Redesigning a minibinder against a Lichenibacterium DUF4440 protein

The target was a DUF4440 domain-containing protein from Lichenibacterium, possibly just one domain of the full protein. The site had two parts: an extended, largely hydrophobic N-terminal segment and a nearby sheet face bearing small polar residues and arginines.

Target sequence: MRHAIAIPILVALSGAAGATPAQRDAHMDDYLAIWSRNGAITPAIVSRLYARRVDYYGHAMSAEAVYRDKLAFTRAWPVRRYAAVPGTVTNDCGAGADRCRVTALMRWSRADGAGHSASGTNSVRLDLARQDGALKIVRESGAPASGRR

The starting 94-residue minibinder: MEEVELNKEYAKKLAKEIVEKVKKYEEKEIDVTVPITVAPEAEIDVDQLVDFIEFLKEELDKEDVGKVSIDLKNPKIANGKVKEVNIVIDIEKK

Computed backbone of the complex, before any changes:
Amino acid sequence: MRHAIAIPILVALSGAAGATPAQRDAHMDDYLAIWSRNGAITPAIVSRLYARRVDYYGHAMSAEAVYRDKLAFTRAWPVRRYAAVPGTVTNDCGAGADRCRVTALMRWSRADGAGHSASGTNSVRLDLARQDGALKIVRESGAPASGRR
Amino acid sequence: MEEVELNKEYAKKLAKEIVEKVKKYEEKEIDVTVPITVAPEAEIDVDQLVDFIEFLKEELDKEDVGKVSIDLKNPKIANGKVKEVNIVIDIEKK
């Protein structure tokens, strides 16, 4: 049994401006495409994308633990599609940046092999830091958290 | 309708209001919808919205009301700026 509450708000005040949204972002597009395909989820791809230590949806994890979580998710939801909502990507990674952030809204869908499916729009955020000469994900977050995508 | 800024301070305030309202009901499962409208004179990008959602989740988790999940529904975005969105908070009380 559920109860519903509504709290409407009007945002009439703005904070300091953040990064300028982009219409497209190759980094975010490539990231989402990798997780939309089962064959792309390998230890090599995960180690290329992720730092050795990652804040993964609020949990401190190694890149290998992230790999196992992503792989387990594909077993639960073998059909998945992720795409950025156009015009929602912000990316403050400049040439030579040692730390930066990429944020987007994404459309997602998923299905299992037993007739269950779901879809929605979530946020996704990647915090990147330079490790071994390359920018790698040190934090992955979004709403909803914990693979409830 | 309350006029606000989407910042950490407001996230604390909203979280307390949500918890107060949720505690008044006997139901174990409660959906709280926060319909957000952004006034024409205000500018909120997606990064600012995501910051606010993260602040809100942190504050709700501190309140120990149960399992909290936050979804976004019906976003309306023009020229990279948020115009409308519904924040949907699903609470399963412990």

All structures and binding effects here were computed, not measured.

In the starting model, binder strands 1 and 2 paired with the target's N-terminal segment, with helix 1 covering its isoleucines. Binder helix 2 lay across the sheet, where its D47, D51 and E54 formed salt bridges to target R125. Each candidate was made from the working design, the best so far, and compared with it. Changes always refer to binder residues.

The first candidate, E5→T + E27→D, was about as likely to bind as the start, by the model. Both changes shortened loop side chains. Threonine only grazed target L13 and S14, where glutamate had rested, and aspartate kept target H3 but lost target M1. These peripheral contacts seemed to matter little, and the starting design stayed.

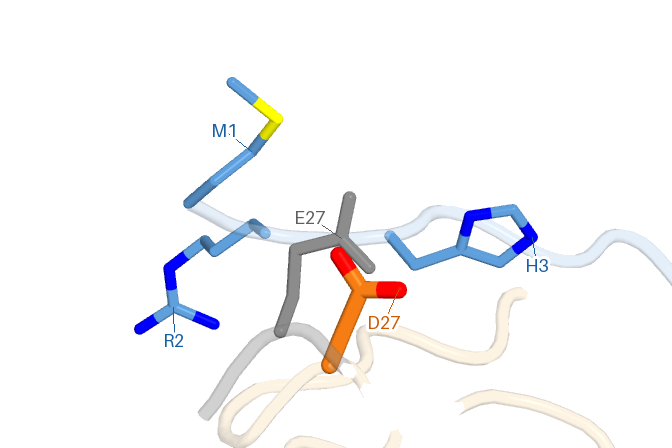
E27→D near target M1, R2 and H3, with the old side chain gray, the new one orange and target residues blue. Here and below, any dashes link polar atoms that lie close in one sampled model; the text follows the consensus of the predictions, so the two can differ.

E27→L + V46→L gave a far poorer predicted binder. The loop glutamate had touched target M1 and H3, and the helix 2 valine had sat against target T88 and L105. The model could not place this candidate reliably, so there were no new contacts to interpret, and neither leucine could be singled out.

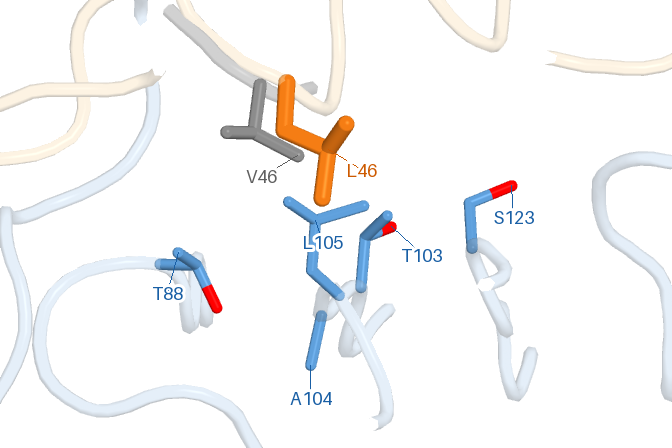
V46→L beside target T88, T103, A104, L105 and S123.

With E2→Q, predicted binding was essentially unchanged. This strand 1 position hydrogen-bonded to target L10 through its backbone, which glutamine did equally well. The negative charge appeared dispensable, but the change was not kept.

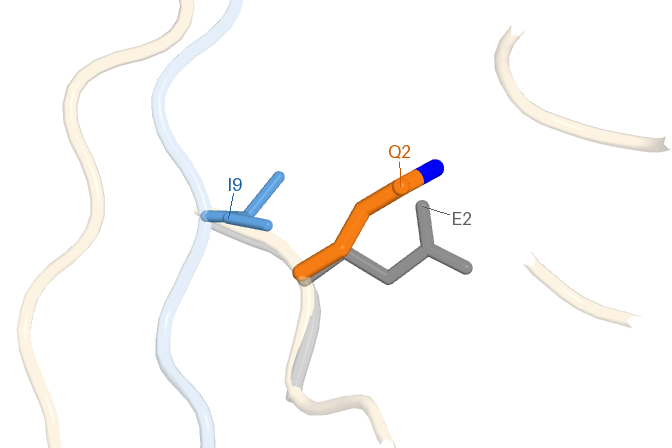
E2→Q next to target I9.

Next came I77→V + V82→I, a better predicted binder. In strand 4, the smaller valine kept target T88 and gave up target L105. In strand 5, isoleucine just reached that leucine, where valine had made no steady contact. Binder V46 also gained target A104, and binder D71 gained target P144. Moving a methyl group between positions may have improved the fit against the sheet, though the changes were not tested separately. Both entered the working design.

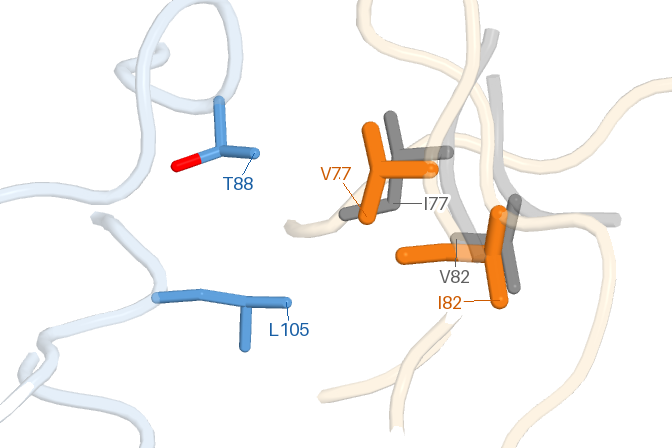
I77→V + V82→I with target T88 and L105.

The model judged V77→Y + K81→R less likely to bind. Tyrosine left target T88 for target V85 and L105 and hydrogen-bonded to target R107. Arginine lay against target P21, whereas lysine had only skimmed target A19. The new contacts did not explain the decline, although a large ring may have fitted poorly in valine's place. The pair was dropped.

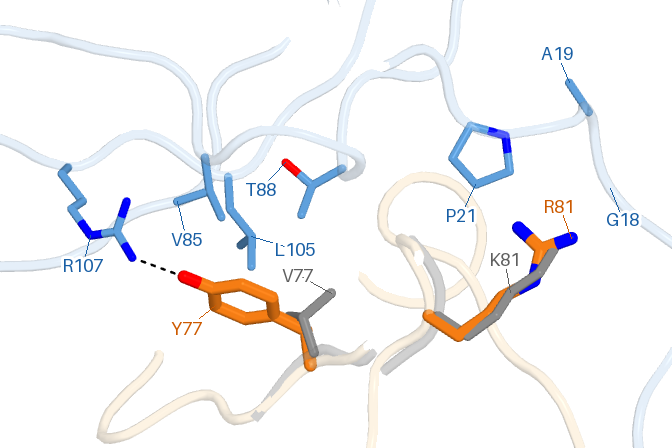
V77→Y + K81→R among target A19, P21, V85, T88, L105 and R107.

L14→R + D47→Q was much less likely to bind, by the model, and yielded no trustworthy arrangement of the complex. The helix 1 leucine had covered target I7, while the helix 2 aspartate had hydrogen-bonded to target T103 and formed a salt bridge with target R125. One change put charge into a hydrophobic contact and the other removed a complementary charge, so either could have been responsible.

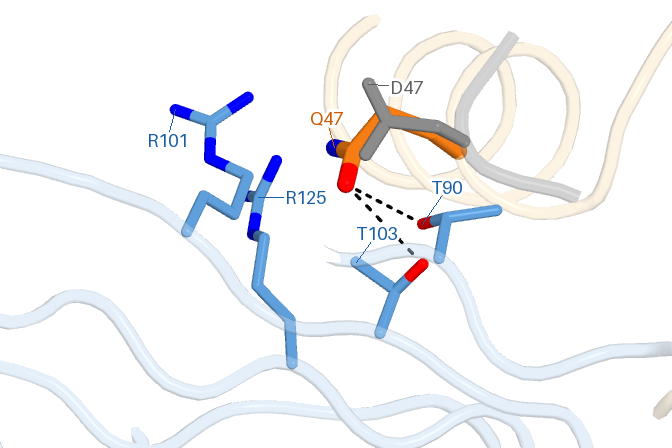
D47→Q near target T90, R101, T103 and R125.

V50→Q, on its own, produced a better predicted binder. The helix 2 valine had leaned against target T103 and R125. Glutamine stayed beside that arginine, reached target G142 and hydrogen-bonded to target S123 and S141. Nearby, binder D47 lost its bond to target T103 and replaced binder D51 as the salt-bridge partner of target R101, while binder D45 gained a bond to the backbone of target G18. A longer, neutral amide probably suited this serine-lined patch because it could form hydrogen bonds that valine could not. Q50 joined the working design.

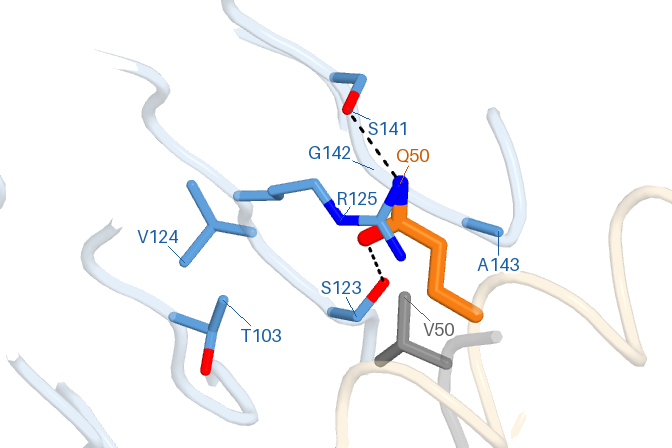
V50→Q with target T103, S123, R125, S141 and G142.

The candidate E2→Y + V46→L came out as a poorer predicted binder. Tyrosine preserved the backbone bond to target L10. Leucine kept target A104 and L105 but traded target S123 for T103, and binder Q50 lost its close fit against S123. The extra bulk may have displaced helix 2 a little, though the tyrosine's share was unknown. The pair was not retained.

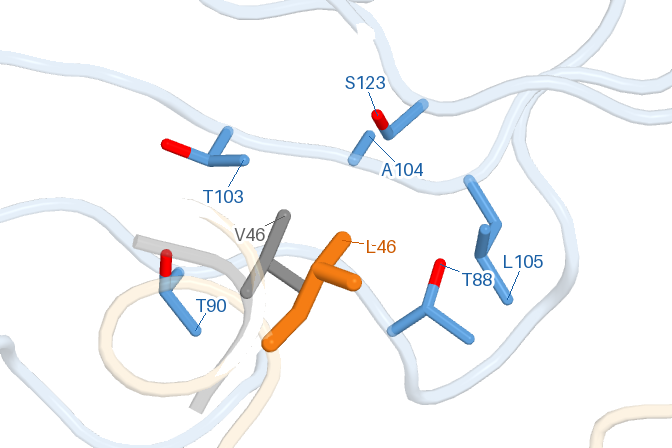
V46→L among target T88, T103, A104, L105 and S123.

T37→R + K81→Y left the modelled likelihood of binding about where it was. In strand 2, arginine maintained the backbone bonds to target I9 and V11 but lost threonine's contact with target L10. Tyrosine reached target P21, where lysine had no steady partner, while binder E2 and E3 came away from target L10. Gains and losses may have cancelled, and the working design stood.

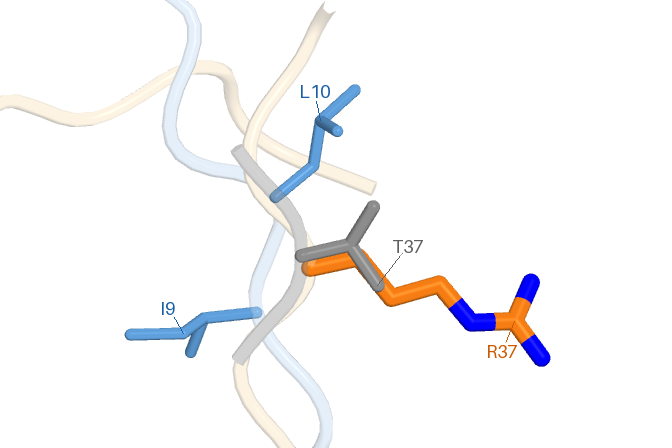
T37→R alongside target I9 and L10.

A42→R made the design less likely to bind, by the model. The loop alanine had nestled against target A12, whereas arginine merely brushed target L13 and S14. Binder V4 also lost its contact with target V11 and its backbone bond to target L13. A long, charged side chain apparently disturbed a snug spot beside the paired strands, so alanine stayed.

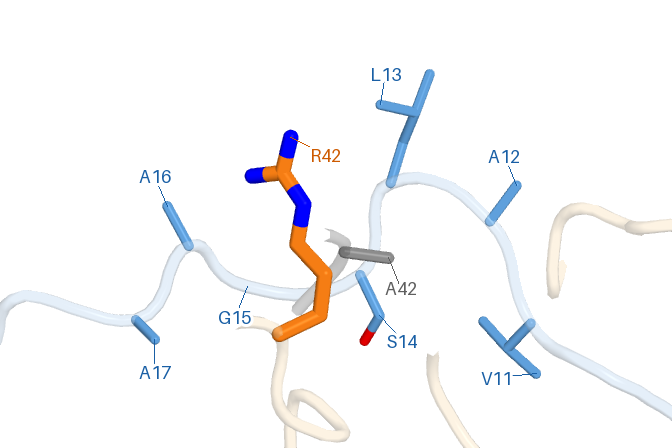
A42→R along target V11 to A17.

For E5→K + K81→L, the result was a poorer predicted binder. Lysine at loop position 5 kept target L13 and added target S14, and position 81 had no steady target contact before or after. The contacts offered no clear explanation. Both changes were discarded.

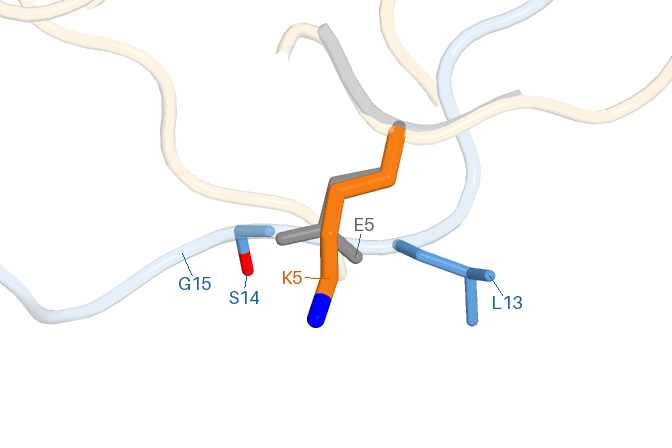
E5→K beside target L13, S14 and G15.

E17→R + I70→F was neither a better nor a poorer predicted binder. Arginine in helix 1 touched target I7 as glutamate had, presumably through the hydrocarbon stretch both share. Phenylalanine in strand 3 took over isoleucine's contact with target P144. With the same partners and no evident benefit, the pair was left out.

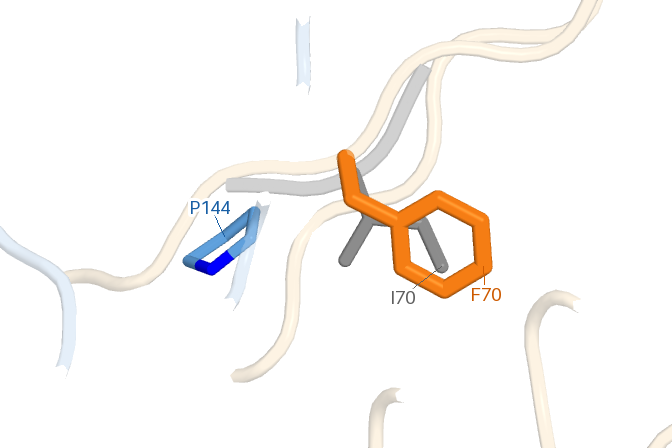
I70→F against target P144.

By the model, E3→D + V32→D was less likely to bind. The strand 1 glutamate had touched target L10 and A12, and the strand 2 valine had rested against target I5 and I7. Neither aspartate held a steady contact, the binder shifted, and binder E2 lost its backbone bond to target L10. A short carboxylate is a poor partner for isoleucines, making V32→D a plausible but unproven cause. Neither change was kept.

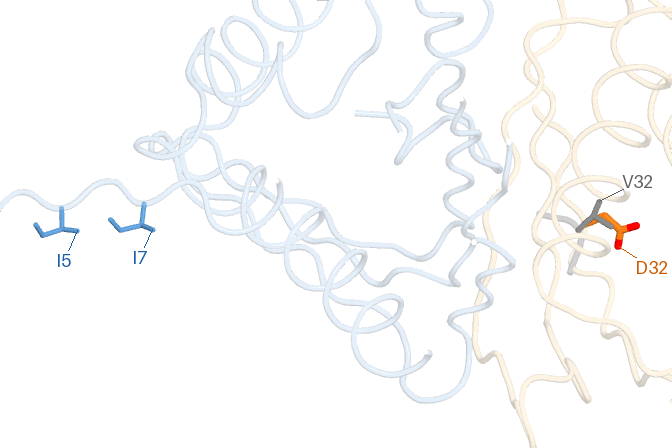
V32→D facing target I5 and I7.

E5→K + Q50→R yielded a poorer predicted binder. Lysine still touched target L13. Arginine lay against target S123, G142 and A143, but lacked glutamine's hydrogen bonds to the serines and brought positive charge close to target R125. Binder D51 lost its salt bridge to that residue, and binder D47 its backbone bond. Repulsion was a reasonable inference, although E5→K had also appeared in an earlier unfavorable pair. The working design kept E5 and Q50.

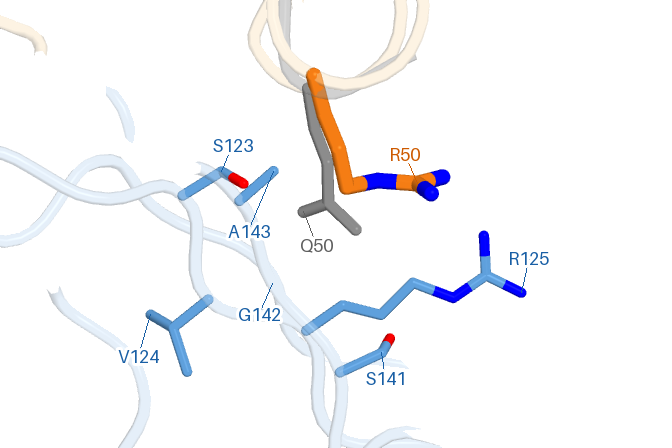
Q50→R near target S123, R125, S141, G142 and A143.

The double change E5→M + A42→M lowered the modelled likelihood of binding. Both methionines kept their predecessors' partners and spread onto target S14, with M42 also reaching target L13. However, binder E43 lost its backbone hydrogen bond to target S14. Together with the arginine result, this suggested that position 42 had little room for bulk, though M5 may have contributed. Both were set aside.

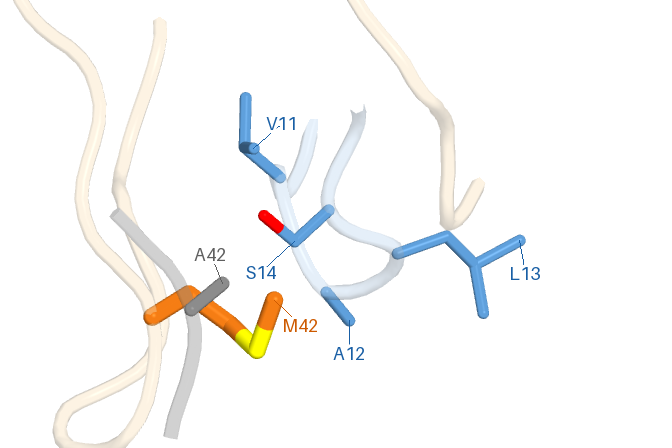
A42→M with target V11, A12, L13 and S14.

Y25→L was about as good a predicted binder as the working design. Leucine in this loop met target H3 and I5 just as tyrosine had, suggesting that hydrophobic cover was enough without an aromatic ring. The change was not adopted.

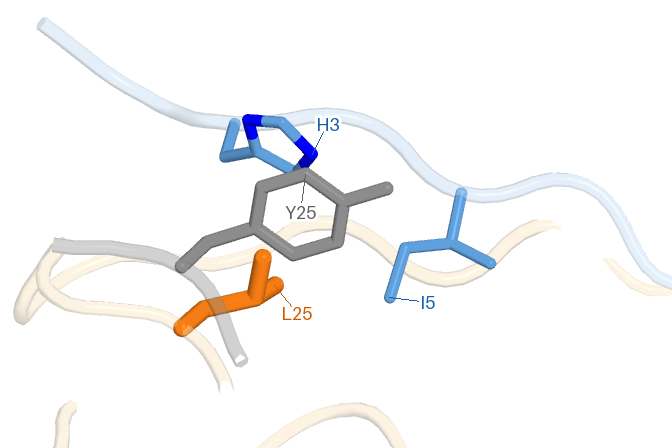
Y25→L beside target H3 and I5.

E2→S + D45→T was more likely to bind, by the model. Serine kept the backbone bond to target L10. Threonine, in the loop before helix 2, gave up aspartate's bond to the backbone of target G18 and only lightly touched target T90. Binder D47 gained contact with target A19 and T90 while losing its salt bridge to target R101, and binder E5 reached target G15. The start of the helix may have settled more comfortably, but the contacts did not clearly explain the gain or say which change supplied it. Both were carried forward.

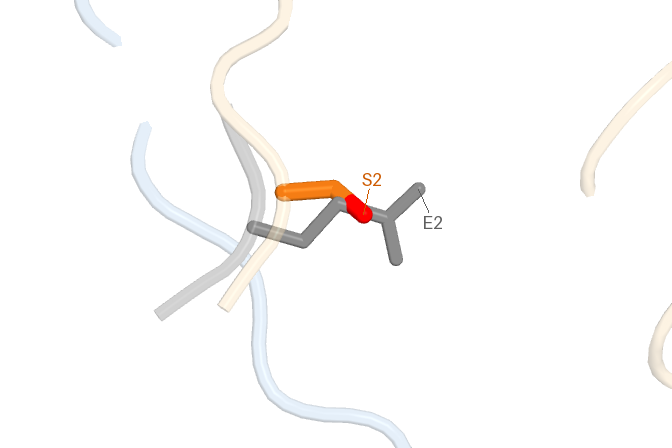
E2→S, with no target residue near enough to be drawn.

That candidate was the best overall, carrying E2→S + D45→T + V50→Q + I77→V + V82→I. It was a far better predicted binder than the start, with a confidently modelled interface.

Final sequence: MSEVELNKEYAKKLAKEIVEKVKKYEEKEIDVTVPITVAPEAEITVDQLQDFIEFLKEELDKEDVGKVSIDLKNPKVANGKIKEVNIVIDIEKK

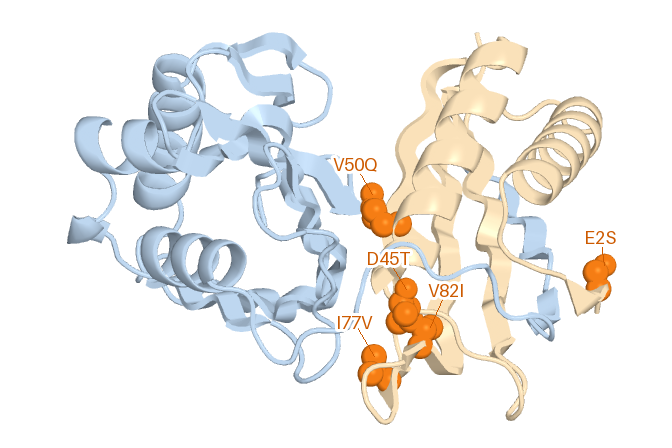
The whole final complex, with the target pale blue, the binder pale orange and side chains that differ from the start as orange spheres.

Along the target's N-terminal segment, the predictions favored intact backbone pairing through binder positions 2, 4 and the alternating positions from 29 to 39. They also favored hydrophobic cover for the target's isoleucines, supplied by binder V4, L14, I30, V32 and V34. Candidates placing charge at 14 or 32 fared worse, though always with a second change. Binder position 42 did best as a small alanine, while positions 2, 17 and 25 tolerated some variety.

On the sheet, the predictions favored acidic binder residues at 47, 51 and 54 facing target R101, R125 and R139, with a neutral hydrogen-bonding glutamine at binder position 50 reaching target S123. That glutamine was the only improvement isolated by a single change. Compact valines at binder 46 and 77 suited the patch around target T88 and L105, while binder S2, T45 and I82 earned support only within pairs. The predictions argued for avoiding positive charge near target R125, loss of the acid at binder 47, and bulk at binder 42, 46 or 77, even where a larger side chain touched more of the target.